# Editing a minibinder against a putative quinol monooxygenase

The target is a putative quinol monooxygenase from Lichenihabitans.

Target sequence: MTTRPTVTLTRLIVGATAALLLAFPSLSGSALAQTANPNAPGYVVVVDYTAAPSDMPALTTLVLGVARASVLNEPGCRRFDVERPASAPDHLILFEVFDDEAAFAAHAATPHFKQFGAETAKIKATCVASPGSMLLSLQHP

Starting binder: DIEGQLFFLRQYGLEEEFLRLLREIKELIKEEGGKISLKEFFEKITEEEFIELVREIEPEDPKINKKSDAILKVLLQFIREDIDALEKILNQ

Co-folded model of the target and the binder:
């Protein structure tokens, strides 16, 4: 059994709360946000969703909805493509590209992602997610 | 909604490690005398303190403590949103 990490927990239990109750003025400044580098390779997540065949229309509606909401409302969501494989029509393959892992974390925290999660759970949809890095992305001019 | 959060954690391969992390924190609170509840603990902890704690718990190979600070902040947000439901699951 590894050594238990009690130092952080002891500080929290014994007495750090008083420091947290002190009110400090908020720092206001125009430099708080950083723009992601659009030339960075991008954080890719490939997701393979599936459900029972009778639930695939509902799953498709949910997936297209979250894809639209993500691209429209998340500045860090570069791309959200959705395909149905011809040989596996009870699957949807999502190709999601974010500025970086922090942008993906922000995506997971959005209201539209949380709503999507709750709705896919109701239809017992499952998925396999495969994160990666973009090695090349080309688009015809 | 806890079922939606656990569903997504499972899909990203994190559900079992997430629940184990919560059980380990609950046990650590108990070993320090149990003076606060798990809910009170997560209400008081800062994001930085949570990240520090996660990095201290089994530093060698749980999938969660290798995640970026951004992912760990989202996990804290999930915990705070659903702590009452999470406590019920942990007590089973």
């Amino acid at each position: 059994m590894t050594t238990r990490p009690t130092v952080t927990l002891t500080r929290l239990i014994v007495g750090a709360t008083a420091a947290l109750l002190l009110a400090f003025p908020s720092l206001s400044g125009s430099a708080l946000a950083q723009t992601a580098n659009p030339n960075a390779p991008g954080y890719v997540v490939v997701v393979d969703y599936t459900a029972a065949p009778s639930d695939m229309p509902a799953l498709t509606t949910l997936v297209l909805g979250v894809a639209r909401a993500s691209v429209l409302n998340e500045p860090g969501c570069r791309r959200f493509d959705v395909e149905r494989p011809a040989s596996a029509p009870d699957h949807l393959i999502l190709f999601e590209v974010f500025d970086d892992e922090a942008a993906f974390a922000a995506h997971a925290a959005t209201p539209h992602f949380k709503q999507f999660g709750a709705e896919t759970a109701k239809i017992k949809a499952t998925c396999v997610a495969s994160p990666g890095s973009m090695l090349l992305s080309l688009q015809h001019p | 909604d806890i079922e939606g959060q656990l569903f997504f954690l499972r899909q990203y391969g994190l559900e079992e490690e997430f629940l184990r992390l919560l059980r380990e924190i609950k046990e650590l609170i108990k070993e320090e005398g149990g003076k606060i509840s798990l809910k009170e603990f997560f209400e008081k902890i800062t994001e930085e303190e949570f990240i520090e704690l996660v990095r201290e718990i089994e530093p060698e190979d749980p999938k969660i403590n290798k995640k970026s600070d951004a992912i760990l902040k989202v996990l804290l947000q999930f915990i705070r949103e659903d702590i009452d439901a999470l406590e019920k699951i942990l007590n089973q």

All structures and binding effects here come from computed models of the complex, not from measurements.

## Gln11Met

Binder Gln11 sits in helix 1. The starting design has no reliable docked position, so this residue has no contacts to name. When Gln11Met is introduced, predicted binding holds steady. The placement is still uncertain after this swap from polar to hydrophobic, and the starting design remains the current lead.

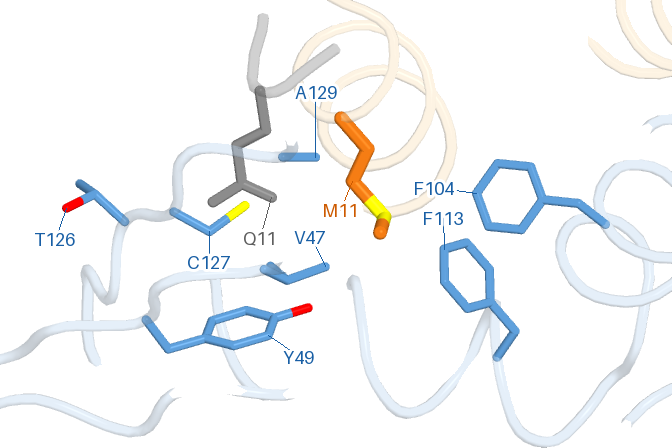
Gln11Met with target Tyr49, Phe113, Cys127 and Ala129, showing the old side chain in gray, the new one in orange and target residues in blue. In every panel, a dashed line is a polar contact in that particular model; only those that persist from model to model count as bonds in the text.

## Ile71Leu

Binder Ile71, in helix 5, also has no dependable partners. Following Ile71Leu, the design is expected to bind about as tightly as the current lead. Exchanging these isomers changes little chemically, the docking stays unresolved, and Ile71 is retained.

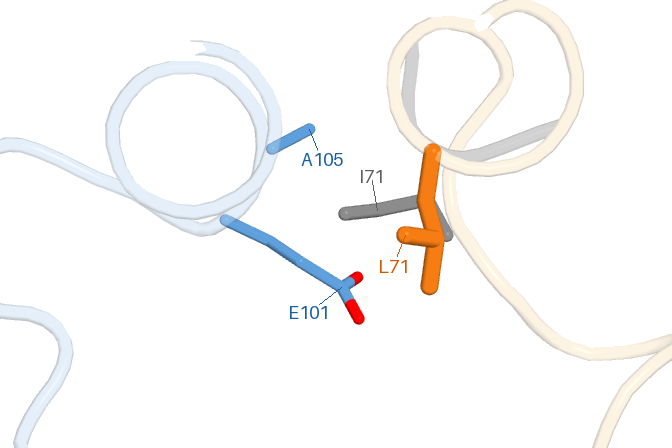
Ile71Leu with target Glu101 and Ala105, the old binder laid onto the new pose.

## Tyr12Glu

Binder Tyr12 is in helix 1, with its contacts undefined. With Tyr12Glu, predicted affinity falls. Neither model is dependable enough to show why, though a charge may be unwelcome in place of a largely hydrophobic ring. The edit is dropped.

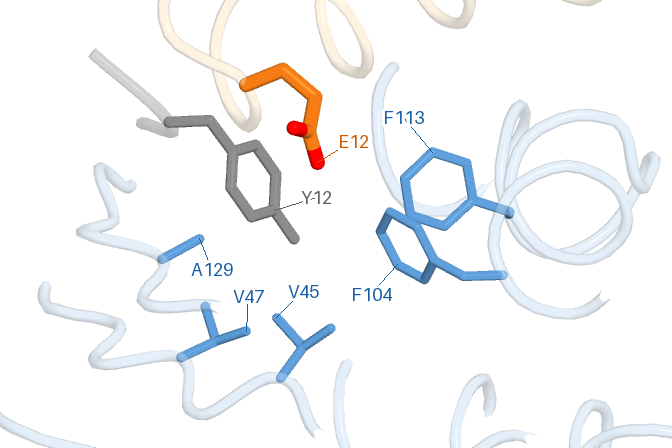
Tyr12Glu with target Val45, Val47, Phe104 and Ala129.

## Lys44Arg

Binder Lys44 lies in helix 3 and has no assignable contacts. The predicted effect of Lys44Arg on target engagement is negligible. The positive charge is preserved, the binder still fails to settle, and the current lead is unchanged.

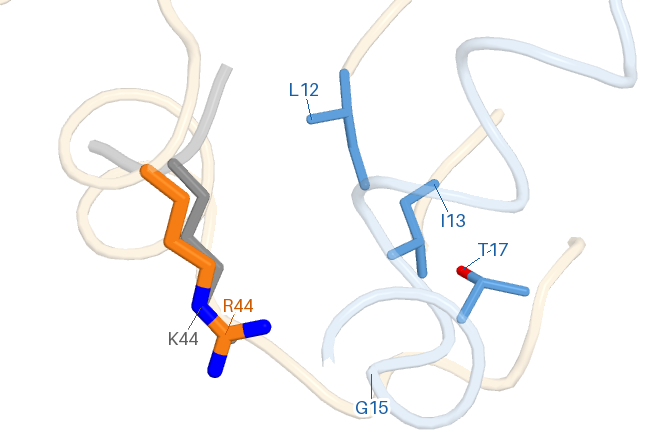
Lys44Arg with target Leu12, Ile13, Gly15 and Thr17.

## Ile57Leu

Binder Ile57 is a loop residue whose partners are likewise uncertain. Compared with the current lead, the design carrying Ile57Leu shows essentially no change in predicted affinity. This conservative swap yields no trustworthy complex either, so Ile57 stays.

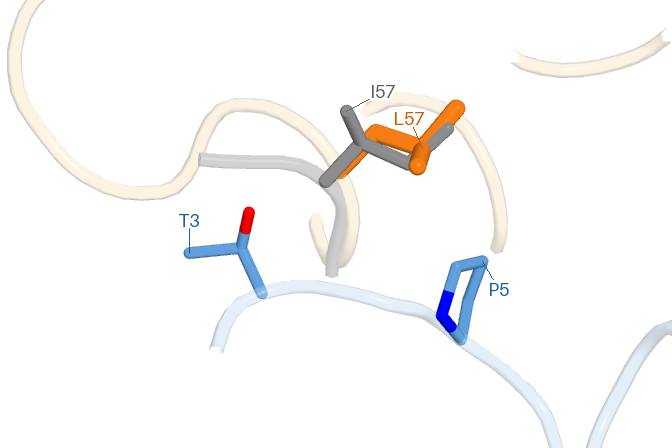
Ile57Leu with target Thr3 and Pro5.

## Gln5Asn

Binder Gln5, early in helix 1, has no established contact. The design with Gln5Asn is predicted to be a tighter binder than the current lead. The complex now takes a credible arrangement, with Asn5 hydrogen-bonded to target Lys114. The shorter amide may be better placed to accept that bond, although one bond hardly explains the whole binder settling. This design becomes the current lead.

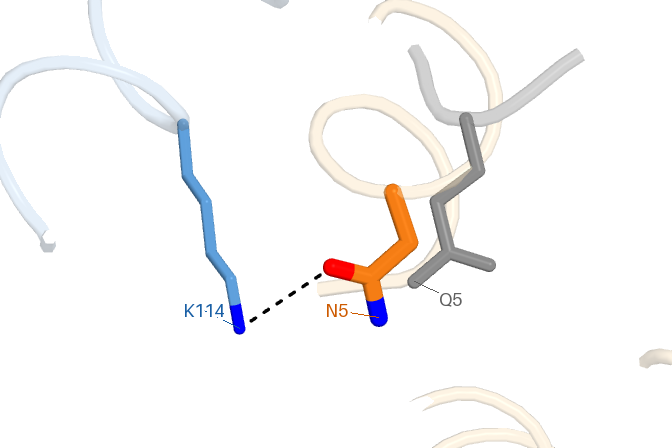
Gln5Asn with target Lys114.

## Ser68Asp

Binder Ser68, in a loop, rests against target Glu101 and hydrogen-bonds to it. When Ser68Asp is introduced, predicted binding declines. The docking becomes uncertain again. A hydroxyl can donate a hydrogen bond to glutamate, whereas a second carboxylate would probably repel it. Ser68 is kept.

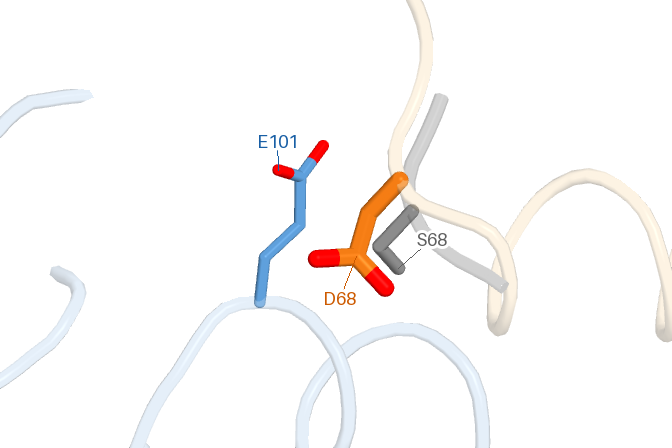
Ser68Asp with target Glu101.

## Asn5Met

Binder Asn5 holds the hydrogen bond to target Lys114. Following Asn5Met, the design is expected to bind less tightly, and it no longer has a well-defined placement. Methionine is a poor hydrogen-bond partner for lysine, and since glutamine also leaves the binder unsettled, its greater length may matter too. Asn5 stays.

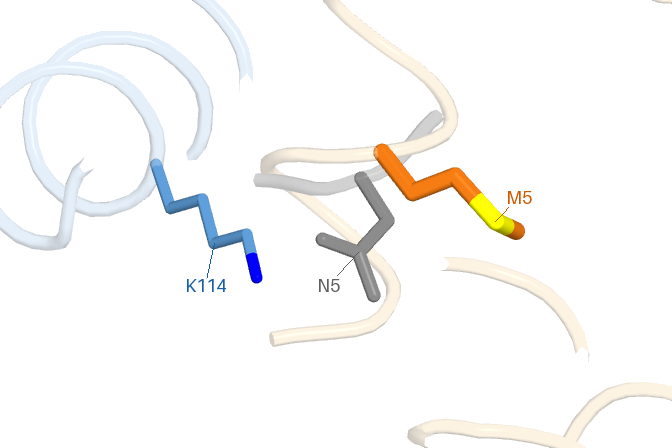
Asn5Met with target Lys114.

## Glu49Gln

Binder Glu49, in helix 4, leans against target Leu12. With Glu49Gln, predicted affinity stays about where it was. Glutamine keeps that contact, suggesting the charge is dispensable. Elsewhere, binder Glu56 gains packing with target Thr8, while binder Tyr12, Ser68 and Ile71 lose theirs with target Ala129, Glu101 and Phe104, respectively. The edit is not carried forward.

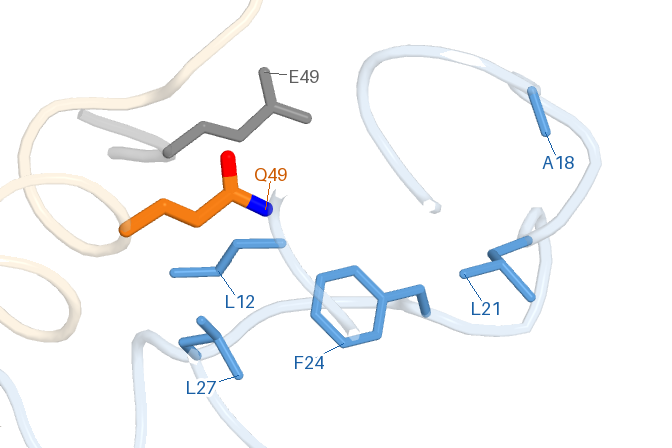
Glu49Gln with target Leu12, Ala18, Leu21 and Phe24.

## Glu58Gln

Binder Glu58, in a loop, only grazes target Met1 and Thr2. Predicted engagement with Glu58Gln is comparable to that of the current lead. Gln58 has no persistent partner, and binder Ser68 stops nestling against target Glu101. Position 58 seems too peripheral for its charge to matter, and it remains glutamate.

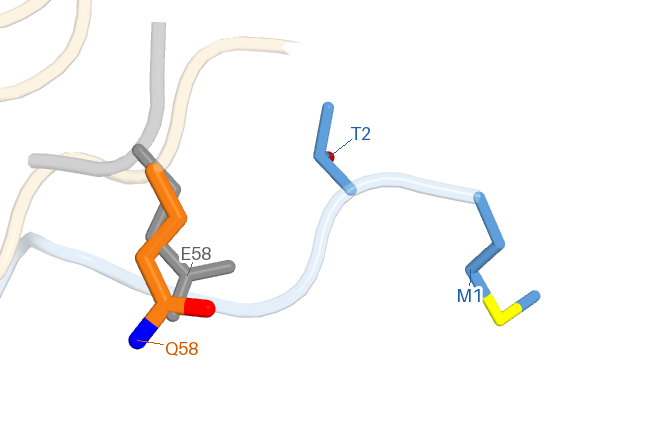
Glu58Gln with target Met1 and Thr2.

## Ile71Lys

In the current lead, binder Ile71 fits against target Glu101, Phe104 and Ala105. The design carrying Ile71Lys shows a large loss of predicted affinity and cannot be placed reliably. Despite the nearby glutamate, this patch probably needs a hydrophobic side chain to cover the phenylalanine and alanine. Leucine's neutral result is compatible with that, though it comes from an unsettled complex. Ile71 is retained.

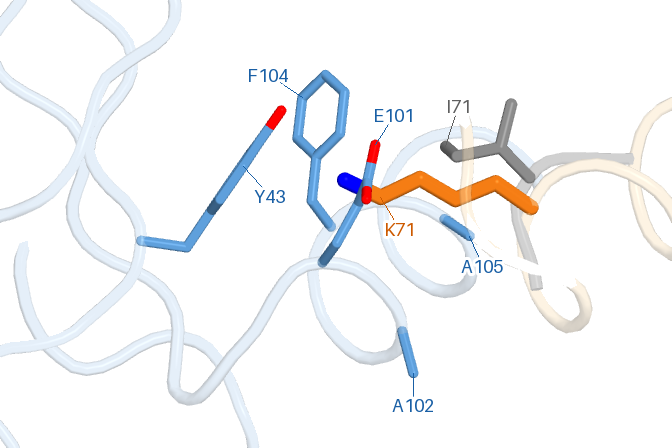
Ile71Lys, laid onto the earlier design's pose, with target Glu101, Phe104 and Ala105.

## Glu56Tyr

Binder Glu56, in helix 4, touches target Pro5 and hydrogen-bonds to target Thr8. The Glu56Tyr design is modelled as about as tight a binder as the current lead. The ring lies against target Met1 and Pro5, but the hydrogen bond goes, and binder Leu28 and Ile57 lose contact with Pro5. Gains and losses may simply cancel, and the edit is set aside.

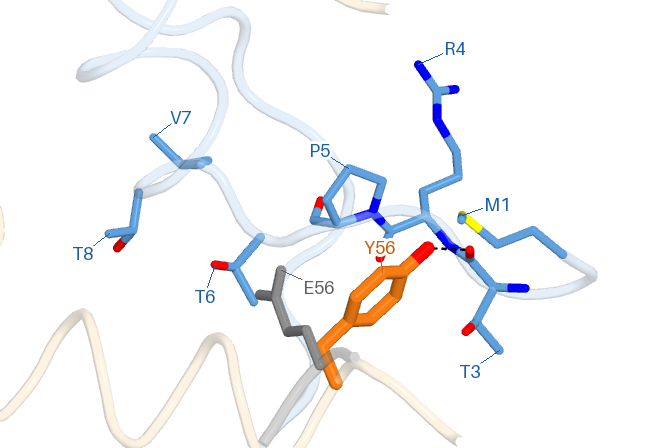
Glu56Tyr with target Met1, Pro5 and Thr8.

## Glu56Arg

This edit reverses the charge of the same binder glutamate beside target Pro5 and Thr8. When Glu56Arg is introduced, predicted binding holds steady. The binding arrangement shifts, and Arg56 just brushes target Phe24. Binder Leu28, Glu32 and Phe41 come away from target Pro5, Ile13 and Leu12, respectively. The contacts do not explain why this costs so little, but position 56 appears permissive. Glu56 stays.

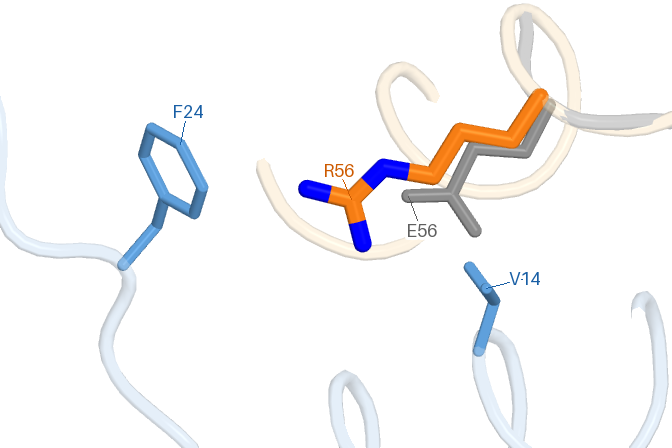
Glu56Arg with target Val14 and Phe24, the old binder laid onto the new pose.

## Tyr12Ile

Binder Tyr12 now lies against target Val45, Phe104 and Ala129. Following Tyr12Ile, the design is expected to bind much more tightly. Ile12 keeps only the Phe104 contact. Binder Leu28 and Ile57 also lose their packing with target Pro5, as does binder Ser68 with target Glu101, so added contacts cannot account for the gain.

Perhaps a smaller, fully nonpolar side chain lets helix 1 seat better on this greasy surface, which would also fit glutamate's poor showing here. The design becomes the current lead, carrying Gln5Asn+Tyr12Ile.

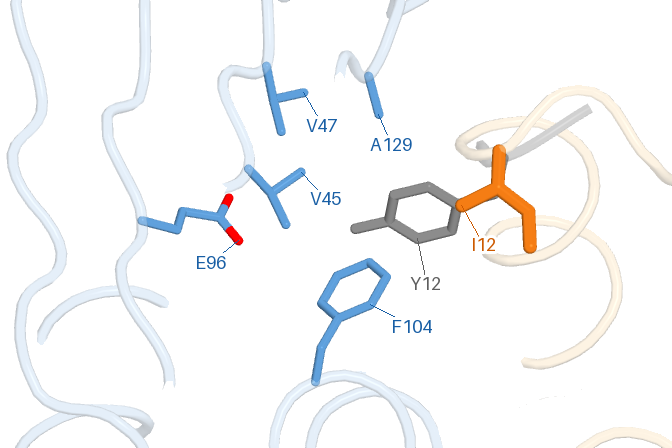
Tyr12Ile with target Val45, Val47, Phe104 and Ala129.

## Gln11Met with Asn5 and Ile12 present

Binder Gln11 hydrogen-bonds to target Tyr49, touches target Cys127 and Ala129, and makes a backbone-to-backbone hydrogen bond with Ala129. With Gln11Met, predicted affinity rises. Met11 gives up those hydrogen bonds, stays against Cys127 and Ala129, and reaches target Phe113.

A flexible hydrophobic chain probably suits this mostly nonpolar site better than an amide does. The same edit makes no difference in the starting design, perhaps because it only helps once helix 1 is seated. Met11 joins the current lead.

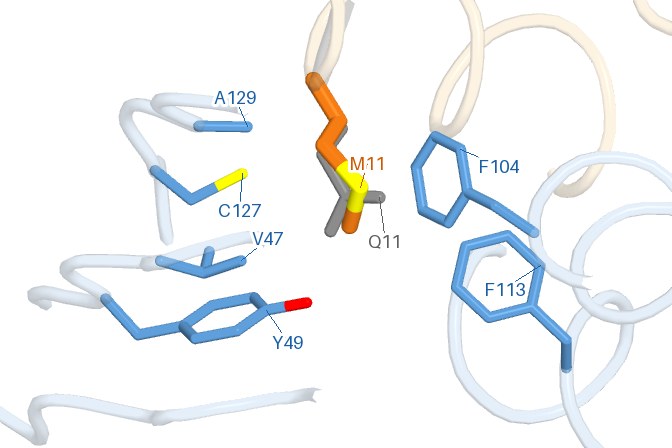
Gln11Met with target Tyr49, Phe113, Cys127 and Ala129.

## Phe41Leu

Binder Phe41, in helix 3, covers target Leu9 and Leu12. The predicted effect of Phe41Leu on engagement is minimal. Leucine touches both, so hydrophobicity seems to matter more here than aromaticity. Binder Phe7 gains contact with target Phe113, while binder Glu52 loses its salt bridge to target Arg11. The current lead keeps Phe41.

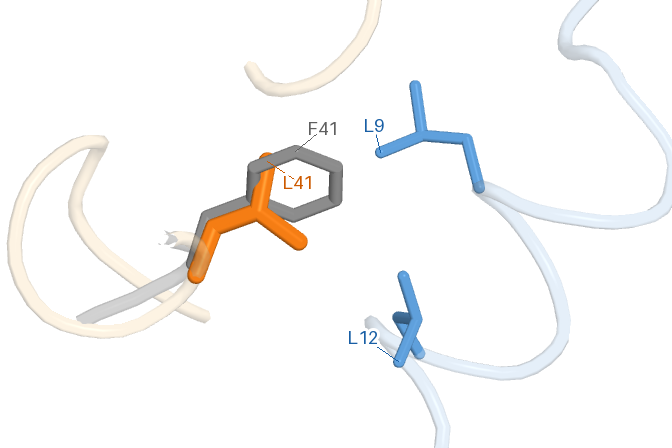
Phe41Leu with target Leu9 and Leu12.

## Phe7Asn

Binder Phe7, in helix 1, sits among target Tyr49, Gly117, Thr120 and Cys127. Compared with the current lead, the Phe7Asn design shows a large drop in predicted affinity. Asn7 reaches only Gly117, and binder Ile36 parts from target Ile13. Glycine's lack of a side chain probably leaves room that a ring fills well and a small polar amide cannot. Phe7 stays.

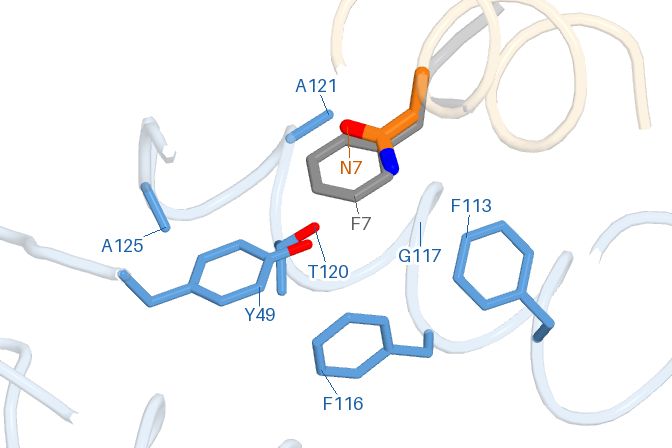
Phe7Asn with target Tyr49, Gly117 and Thr120.

## Glu49Tyr

Binder Glu49 now makes only glancing contact with target Thr8, Arg11 and Leu12. The Glu49Tyr design is predicted to be a looser binder than the current lead. The new ring does meet Leu12, but the binder shifts. Binder Ile36 and Ile45 lose target Ile13 and Leu12, and the salt bridge from binder Glu52 to target Arg11 breaks. Since glutamine is tolerated here in an earlier lead, bulk is a likelier cause than the missing charge. The edit is dropped.

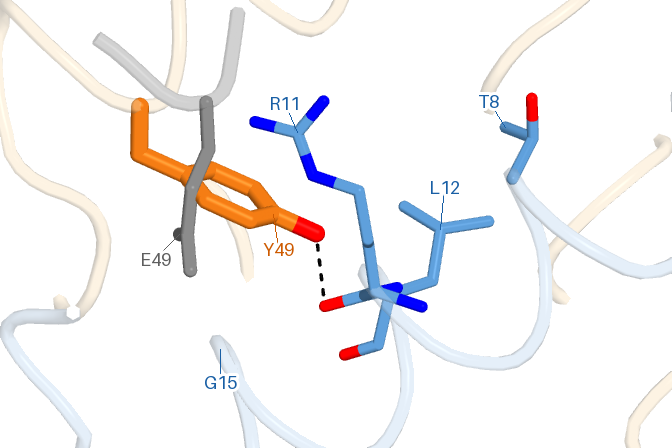
Glu49Tyr with target Thr8, Arg11 and Leu12.

## Asn5Lys

In the current lead, binder Asn5 only skims target Lys114. When Asn5Lys is introduced, predicted binding declines sharply. The new lysine puts its positive charge close to that of Lys114, so repulsion is the likely cause. Even a position with little direct contact can evidently constrain the choice of side chain. Asn5 is kept.

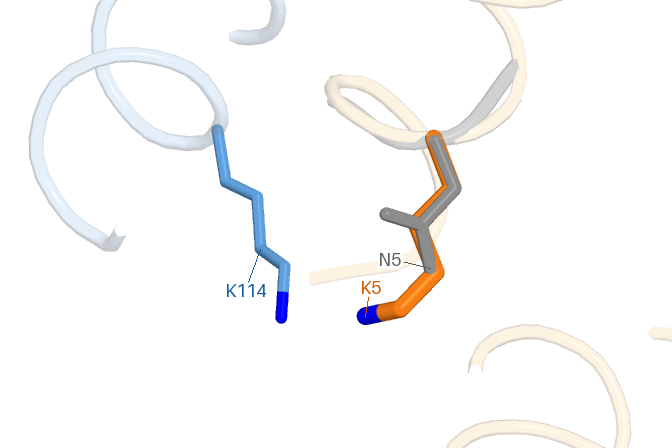
Asn5Lys with target Lys114.

## The resulting design

The best design overall carries Gln5Asn+Gln11Met+Tyr12Ile, all in helix 1. It is predicted to bind far better than the starting design, and its modelled interface is well defined.

Final binder: DIEGNLFFLRMIGLEEEFLRLLREIKELIKEEGGKISLKEFFEKITEEEFIELVREIEPEDPKINKKSDAILKVLLQFIREDIDALEKILNQ

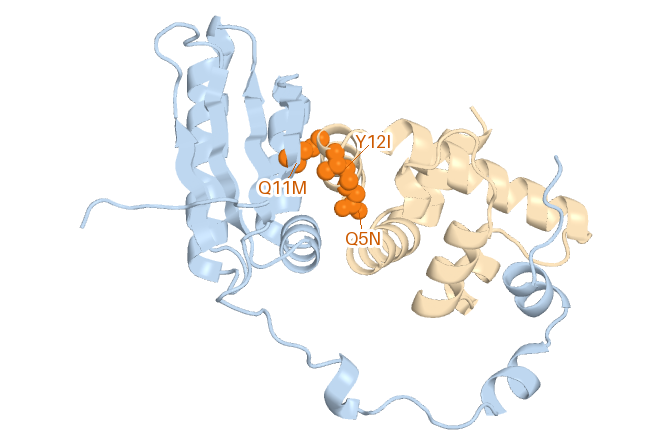
The whole final complex, with the target in pale blue, the binder in pale orange and the side chains that differ from the start as orange spheres.

## What this target wants from a binder

The predictions favor a hydrophobic face on binder helix 1. Position 7 is best served by a large nonpolar group, here phenylalanine, against target Tyr49, Gly117, Thr120 and Cys127. Position 11 favors methionine over glutamine beside target Phe113, Cys127 and Ala129, and position 12 favors isoleucine over tyrosine against target Phe104. Binder Phe8, never edited, completes this face by touching target Phe104, Ala108 and Phe113.

Binder helix 5 extends the nonpolar surface, with Ile71, Val74 and Phe78 along target Ala105 and Ala108. A separate patch, target Leu9, Leu12 and Ile13, is covered by binder Leu28, Ile36, Phe41 and Ile45. Of these two groups only positions 71 and 41 are tested: the first appears to need a hydrophobic residue, and the second accepts phenylalanine or leucine.

Among polar positions, the models favor a short, neutral amide at binder position 5 near target Lys114, and serine at 68 to hydrogen-bond with target Glu101. Binder Glu31, Glu52 and Glu81 form salt bridges with target Arg4, Arg11 and Lys114, respectively, though no edit isolates their value. Binder positions 56 and 58 tolerate the changes tried.

The predictions argue against placing like charges together, as with binder Lys5 near target Lys114 or binder Asp68 near target Glu101. They also disfavor charged or small polar residues at binder positions 7, 12 and 71, and a bulky ring at binder position 49, where an added local contact comes with the loss of others around it.